Target sequence: MEPGGAQLHGDAVFARFGEGALAYRESGILTLADGRVFSACRQYRYRLSEDSVVVEFADGPHIGTQFLSLSFSRTDTGLEASGVYACGDDTYHATYRILGPAAFEVVIMVQGPAKAYELVSRYSRSG

Starting binder sequence: DYRVEQRIVRFEDGVLLAAEYPRGARPPDRIRLELADGSAVVLEPIFRLRSSDDGPVDVFWVPREDEERVRRALERYLASL

The target is a DUF6314 domain-containing protein from Pseudomonadota, and the sequence may be one domain of it. The binder is a minibinder of 81 residues. Everything below, structures and effects alike, comes from a computer's structure predictions; nobody has measured binding.

In the starting model, the binder's first strand lies between two stretches of the target, roughly Gly5 to Phe14 and Glu118 to Arg125, and hydrogen-bonds to both through its backbone. The binder's strands 2, 5 and 6 cover a second, greasier patch around target Leu30, Phe38 and Ala40. Charged target residues surround these areas: binder Glu20 forms a salt bridge with target Arg36, and binder Glu44 forms one with target Lys115.

Each mutant is built on the current lead, which is the best design so far.

## D1N

Problem: Asp1 sits in the loop at the very start of the binder. What happens when D1N removes its charge but keeps its size?

Solution: The modelled interaction gets stronger, and the mutant becomes the current lead. Asp1 only grazes target Ala12, Val13, Ser124, Arg125 and Ser126. Asn1 touches the same group just as lightly, minus Ser126. Contacts this similar do not explain the gain.

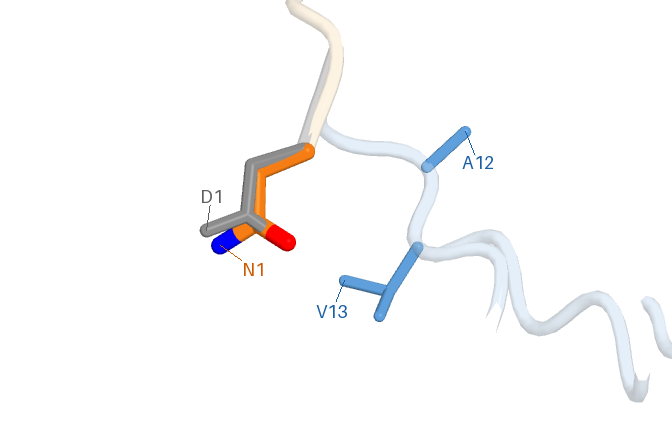
Close-up of D1N, with the old side chain in gray, the new one in orange and target residues Ala12 and Val13 in blue. These views use one predicted model apiece and draw its polar contacts as dashes; the discussion ignores those that don't recur across predictions.

## V57I

Problem: Val57 is on strand 6, in the greasy patch. Can V57I, which adds a single carbon, be accommodated there?

Solution: The mutant falls far behind in the prediction, so the current lead stays. Val57 packs against target Phe38. With Ile57, the model no longer places the residue on the target with any confidence. The extra bulk may be too much for a tight spot.

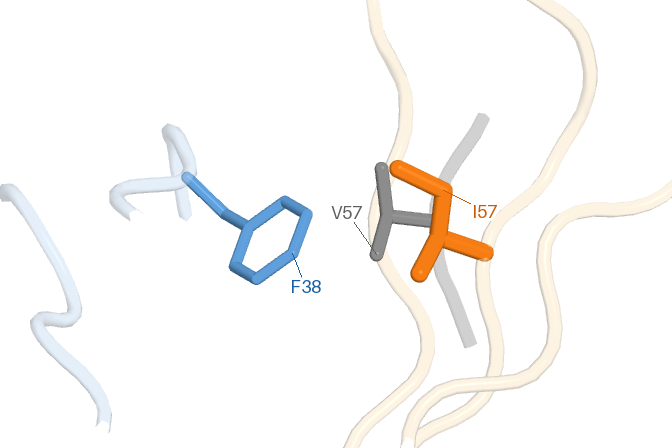
Close-up of V57I with target residue Phe38.

## Y2W

Problem: Tyr2 is near the beginning of strand 1. How does the larger aromatic ring of Y2W compare?

Solution: It comes out ahead in the prediction and is carried forward. Tyr2 pairs with target Ala12 through the backbone and packs on Phe14, Phe104, Tyr123, Ser124 and Arg125. Trp2 keeps all of this and also reaches Ala12, Ala102 and Ala103 with its side chain. The likely reason is size: a wider ring covers more of a largely nonpolar surface.

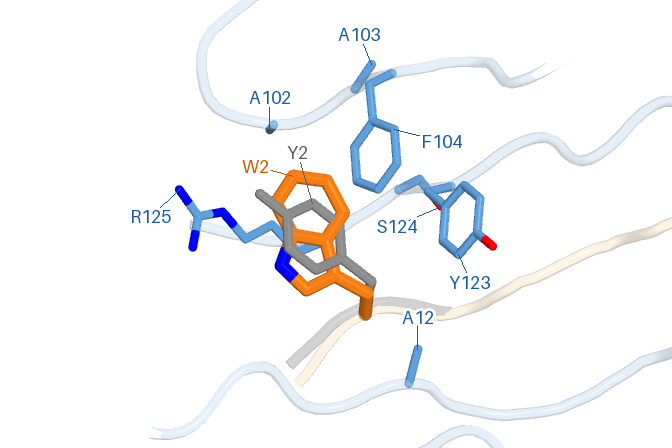
Close-up of Y2W with target residues Ala12, Ala102, Ala103, Phe104, Tyr123, Ser124 and Arg125.

## R3D/L16R/I46Q

Problem: This mutant changes Arg3 on strand 1, Leu16 on strand 2 and Ile46 on strand 5. What do R3D, L16R and I46Q do together?

Solution: The modelled interaction gets much weaker, and the current lead is kept. Before the change, Arg3 pairs with the backbone of target Ser124, Leu16 packs on Gly4, Gly5 and Ala6, and Ile46 packs on Lys115 and Tyr117. Afterwards none of the three has a dependable position. Two of the mutations put charged or polar groups where greasy ones had packed, which may contribute, but the trial cannot say which mutation does the harm.

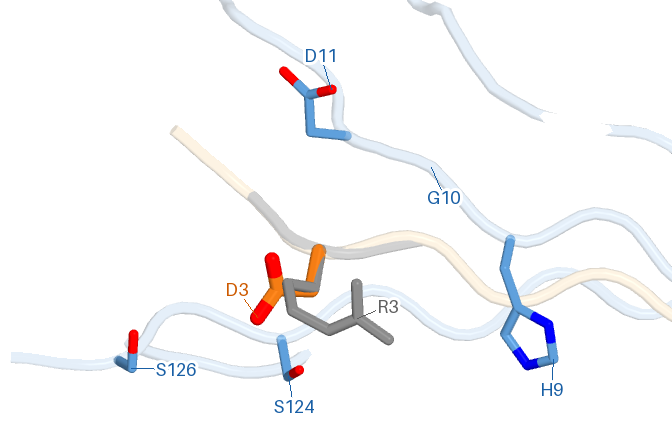
Close-up of R3D with target residues His9, Gly10, Asp11, Ser124 and Ser126.

## E12R

Problem: Glu12 lies toward the end of strand 1. What follows when E12R swaps its negative charge for a positive one?

Solution: The mutant is predicted to bind better and becomes the current lead. Glu12 packs on target Ala116, whereas Arg12 makes only light contact with it. On contacts alone this looks like a small loss, so they do not account for the improvement.

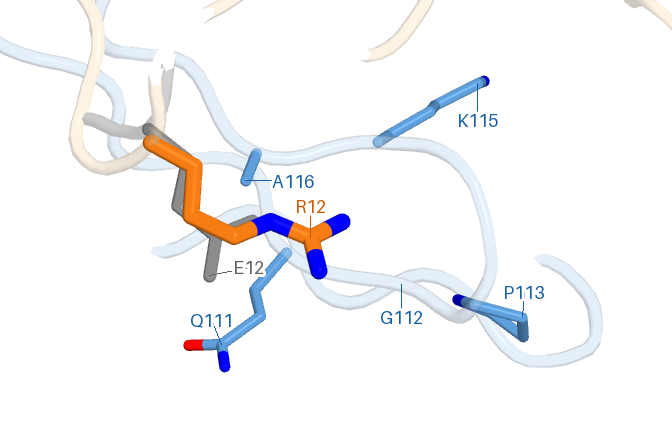
Close-up of E12R with target residues Gln111, Gly112, Pro113, Lys115 and Ala116.

## R12Y/L16D

Problem: Arg12 is on strand 1 and Leu16 on strand 2. How does the current lead respond to R12Y and L16D at once?

Solution: It responds badly: the mutant trails by a wide margin in the prediction and is dropped. Arg12 has only its light contact with target Ala116, while Leu16 packs on Gly5, Ala6 and Leu32. Neither replacement is placed confidently. A charged Asp beside Leu32 is a plausible cause, though the two mutations are not separated.

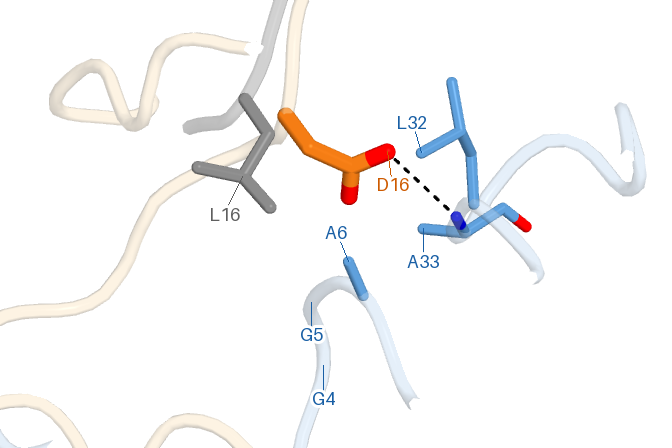
Close-up of L16D with target residues Gly4, Gly5, Ala6, Leu32 and Ala33.

## R7Q/I8D/F11L

Problem: Three residues of strand 1 change together here. What do R7Q, I8D and F11L do to the way the strand sits?

Solution: The modelled interaction gets stronger, and all three mutations are carried forward. Arg7 pairs with target Val120 and lies near the like-charged Arg122. Gln7 pairs with target Leu8 instead, and its side chain hydrogen-bonds to Ser121. Ile8 pairs with Ala6 and packs on Ala6, Tyr117 and Leu119, while Asp8 pairs with Val120 and hydrogen-bonds to the target's own Gln7. Phe11 packs on Met109 and Tyr117, and Leu11 pairs with Glu2 and packs on Gly5.

The strand has thus changed partners, at the cost of the salt bridge between binder Glu44 and target Lys115. Relief from the repulsion at Arg122 may help, but the gain belongs to the set.

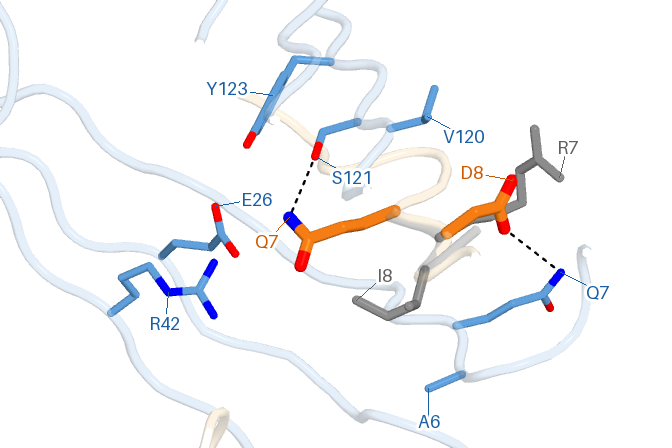
Close-up of R7Q and I8D with target residues Ala6, Gln7, Glu26, Arg42, Val120, Ser121 and Tyr123.

## V4I

Problem: Val4 is in the middle of strand 1's contact with the target. Does V4I, one carbon larger, change anything?

Solution: The prediction barely moves, and the current lead stays as it was. Val4 pairs with target Gly10 and packs on Leu8, Gly10, Asp11, Glu26 and Tyr123. Ile4 does the same and adds Ala12, and binder Asn1 gains a backbone pairing with Ser126. The added contact is small, which fits so even a result.

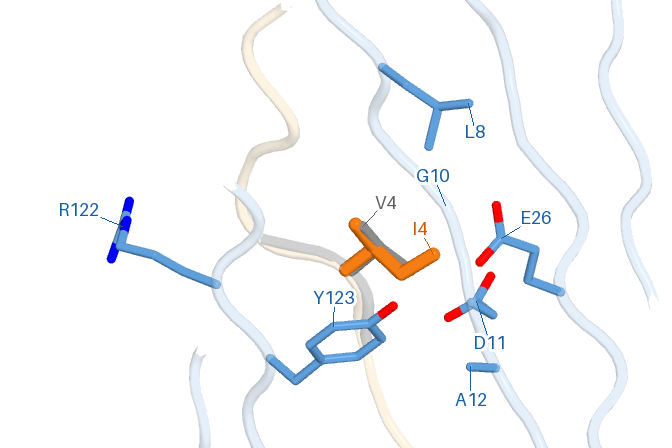
Close-up of V4I with target residues Leu8, Gly10, Asp11, Ala12, Glu26, Arg122 and Tyr123.

## R10Q/L11F

Problem: Arg10 and Leu11 are neighbors on strand 1. What becomes of the interface with R10Q and L11F?

Solution: The mutant comes out far behind, and the current lead is kept. Arg10 pairs with target Glu118 and packs on Glu2, Pro3 and Val120, but Gln10 retains only the pairing. Leu11 pairs with Glu2 and packs on Gly5. Phe11 gives up that pairing to pack on Gly5, Tyr117 and Leu119. Binder Glu5 also loses hydrogen bonds to His9 and Ser124. Losing a positive charge close to Glu2 and Glu118 may hurt, but L11F could be equally responsible.

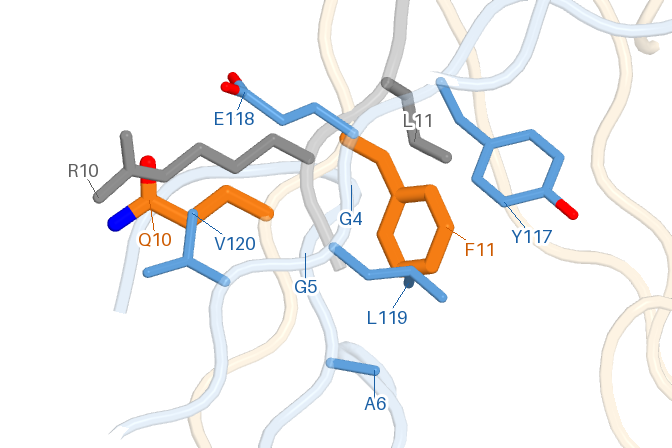
Close-up of L11F and R10Q with target residues Gly4, Gly5, Ala6, Tyr117, Glu118, Leu119 and Val120.

## R3E

Problem: Arg3 sits between two target-facing neighbors on strand 1. What does R3E, a reversal of charge, do by itself?

Solution: The modelled interaction gets weaker, so Arg3 remains. Both Arg3 and Glu3 pair with target Ser124 through the backbone, and no other contact is seen for either. The drop is therefore not explained by contacts; the charge reversal is the obvious suspect, but only that.

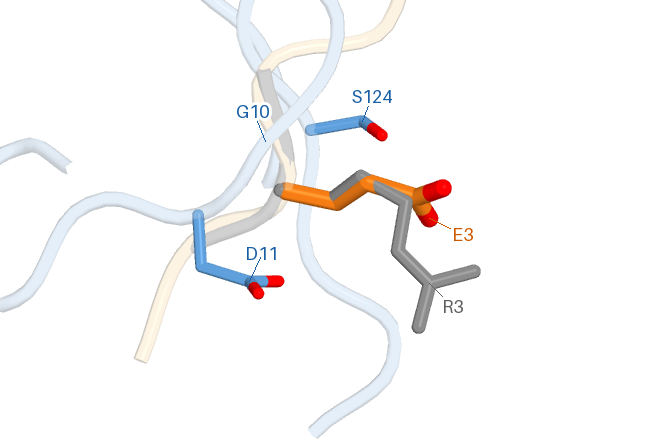
Close-up of R3E with target residues Gly10, Asp11 and Ser124.

## E5D/W61Y

Problem: Glu5 is on strand 1 and Trp61 on strand 6. Can both shrink, as E5D and W61Y?

Solution: Together they leave the mutant far behind in the prediction, and neither is kept. Glu5 pairs with target Arg122, hydrogen-bonds to His9 through its backbone, and both packs on and hydrogen-bonds to Ser124. Trp61 packs on Ala114, Lys115 and Ala116, and its side chain hydrogen-bonds to the backbone of Ala116. Neither new residue has a confident position. Asp is shorter than Glu and may not reach as well, but this mutant cannot assign the blame.

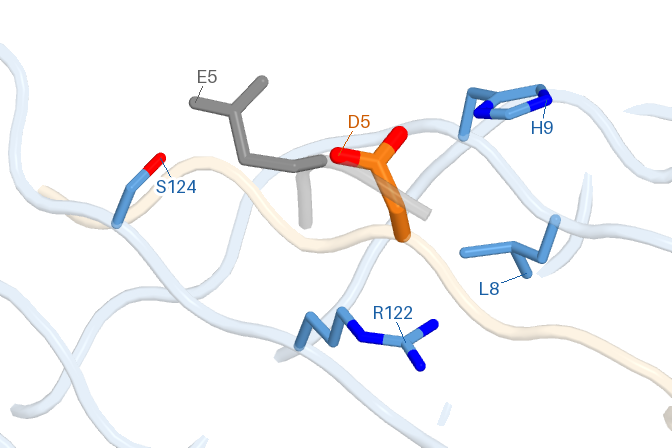
Close-up of E5D with target residues Leu8, His9, Arg122 and Ser124.

## N1K

Problem: Position 1 now holds a neutral Asn. What does the positive charge of N1K do there?

Solution: The mutant is predicted to bind less well, and Asn1 stays. Asn1 brushes target Ala12, Val13, Arg125 and Ser126; Lys1 loses the touch on Ser126. Elsewhere, salt bridges appear from binder Arg10 to Glu118 and from binder Glu44 to Lys115, yet they do not rescue the result. Repulsion from Arg125 may play a part, although the negative Asp1 also trailed Asn1.

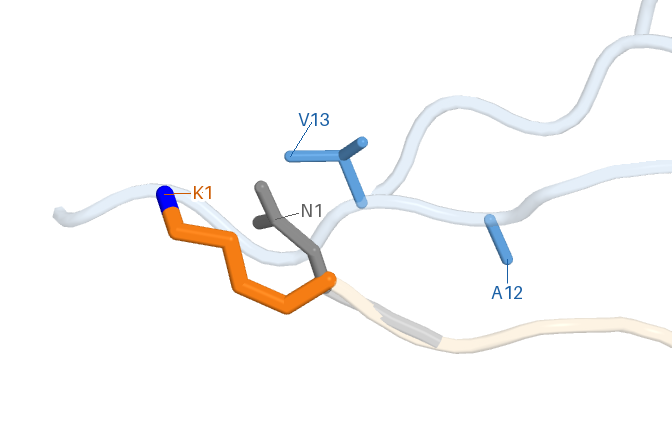
Close-up of N1K with target residues Ala12 and Val13.

## Q6D/W61Y

Problem: Gln6 is on strand 1, and W61Y returns in new company on strand 6. How does Q6D/W61Y fare?

Solution: It comes out ahead and becomes the current lead. Gln6 pairs with target Arg122 and hydrogen-bonds to it. Asp6 keeps the pairing and forms a salt bridge, a sensible match of opposite charges. Tyr61 still packs on Ala114, Lys115 and Ala116 and adds Tyr117, though it loses Trp61's hydrogen bond to Ala116. The two effects are not separated, but W61Y is evidently tolerated here, which casts more suspicion on E5D in the earlier pair.

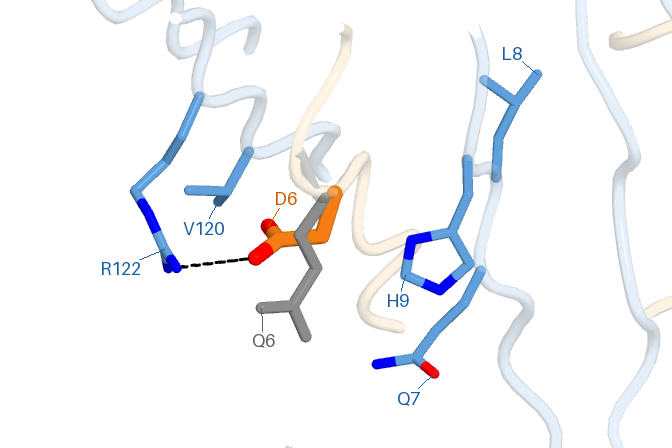
Close-up of Q6D with target residues Gln7, Leu8, His9, Val120 and Arg122.

## V4I/L49A

Problem: V4I comes back, now joined by L49A on strand 5. What does the pair do?

Solution: The modelled interaction gets stronger, and both mutations are carried forward. Ile4 again keeps Val4's contacts and adds target Ala12. Leu49 packs on Leu30, Phe38, Ser39 and Ala40, while Ala49 keeps only Ala40. Meanwhile, binder Ala18 regains packing on Phe38, and Ile46 gains a backbone hydrogen bond to Arg42. V4I alone made little difference on an earlier lead, so L49A or the combination may matter more. A smaller side chain could ease crowding, but that is a guess.

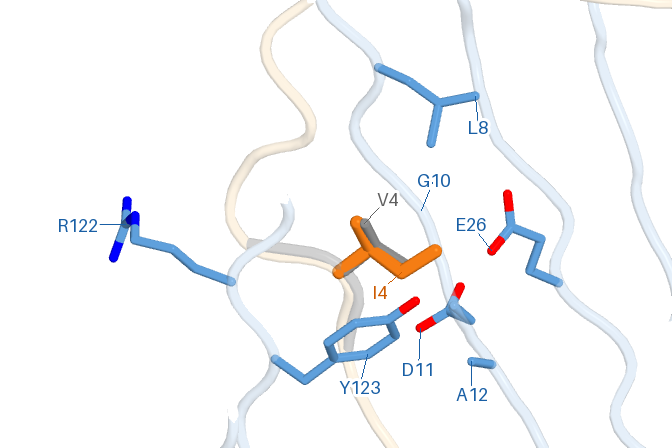
Close-up of V4I with target residues Leu8, Gly10, Asp11, Ala12, Glu26, Arg122 and Tyr123.

## E44D

Problem: Glu44 is in a loop at the edge of the interface. Does E44D, a shorter acid, do its job differently?

Solution: The two are practically level in the prediction, and Glu44 is retained. Glu44 lightly touches target Pro61, His62 and Lys115. Asp44 forms a salt bridge with Lys115 but also lies near Asp90, which carries the same charge. Attraction and repulsion may roughly cancel.

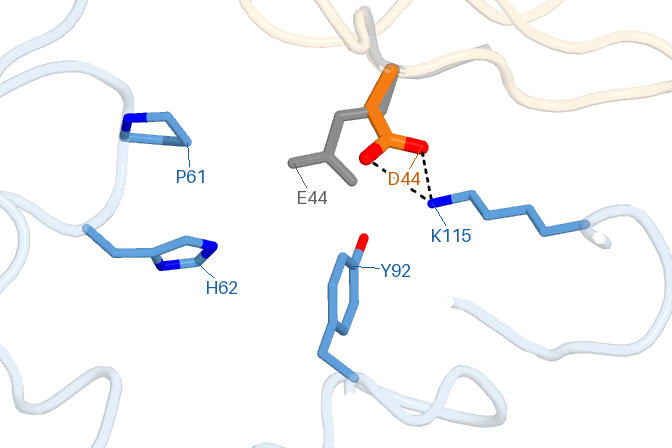
Close-up of E44D with target residues Pro61, His62, Tyr92 and Lys115.

## W2Y/I4V

Problem: This mutant returns two strand 1 positions to their starting residues. What do W2Y and I4V do to the current lead?

Solution: They weaken the modelled interaction, so Trp2 and Ile4 stay. Tyr2 keeps the pairing with target Ala12 but no longer packs on Ala12, Ala102 or Ala103. Val4 gives up its contact with Ala12. New contacts, including a salt bridge from binder Asp6 to Arg122, do not make up the difference. Less aromatic surface at position 2 is the likelier cause, since V4I alone had little effect.

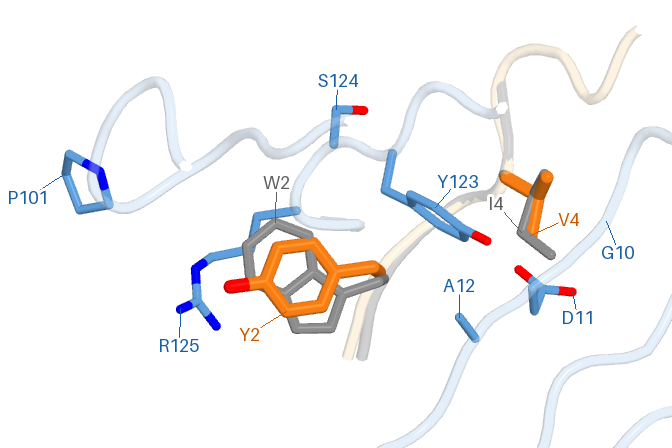
Close-up of W2Y and I4V with target residues Gly10, Asp11, Ala12, Pro101, Tyr123, Ser124 and Arg125.

## D6L/L35P/F47R

Problem: Asp6 is on strand 1, Leu35 on strand 3 and Phe47 on strand 5. What is the net effect of D6L, L35P and F47R?

Solution: There is next to no net effect, and the current lead is unchanged. Asp6 and Leu6 both pair with target Arg122, and Leu6 also packs on Gln7 and Arg122. Position 35 has no steady target contact either way. Phe47 packs on Leu30 and Leu119, whereas Arg47 forms a salt bridge with Glu26 but crowds the like-charged Arg42. Gains and losses may offset one another; the individual shares are unknown.

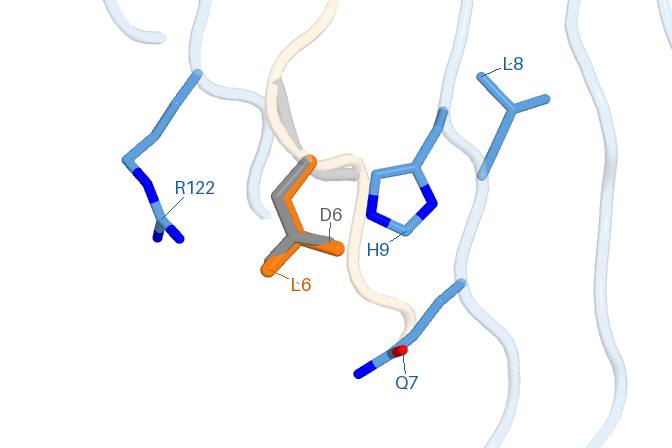
Close-up of D6L with target residues Gln7, Leu8, His9 and Arg122.

## The best design

The best design overall is the V4I/L49A mutant, with every mutation carried forward before it. It is predicted to bind far better than the starting binder.

Final binder sequence: NWRIEDQDVRLRDGVLLAAEYPRGARPPDRIRLELADGSAVVLEPIFRARSSDDGPVDVFYVPREDEERVRRALERYLASL

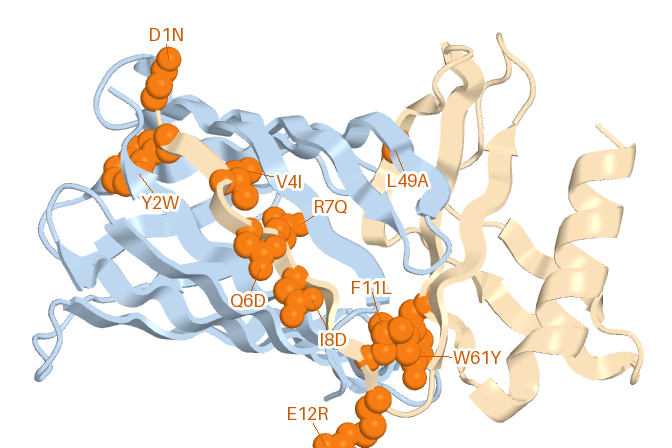
The whole final complex, with the target in pale blue, the binder in pale orange and the side chains that differ from the start as orange spheres.

## What this target wants from a binder

The predictions favor a first strand that pairs closely with both target stretches. At position 2 they favor a large aromatic, with Trp ahead of Tyr, over target Ala102, Ala103 and Phe104. Position 4 suits a branched greasy residue, and Val and Ile are nearly equal. Position 1 does best with neutral Asn, ahead of either charge tried.

Charge matters along this strand. Arg is preferred to Glu at positions 3 and 12, though contacts explain neither preference. Arg10 sits well near target Glu2 and Glu118, but its only replacement was tested alongside L11F. Glu5 seems worth keeping, with similar doubt. Position 6 is more forgiving: Asp can meet Arg122, yet Leu held level in a triple mutant. Gln7, Asp8 and Leu11 are supported as a set, not one by one.

In the second patch, Val57 should not grow to Ile. Leu16 is best left greasy, since Arg and Asp both appeared in mutants that fell far behind, each time with other changes. Ala49 and Tyr61 are acceptable in the best design, which suggests that less bulk can suffice there. Either acid serves at position 44.

What to avoid, then, is added bulk at position 57, probably charge at position 16, and negative charge at position 3. Contact tallies also deserve caution, because several predicted gains came without more contacts.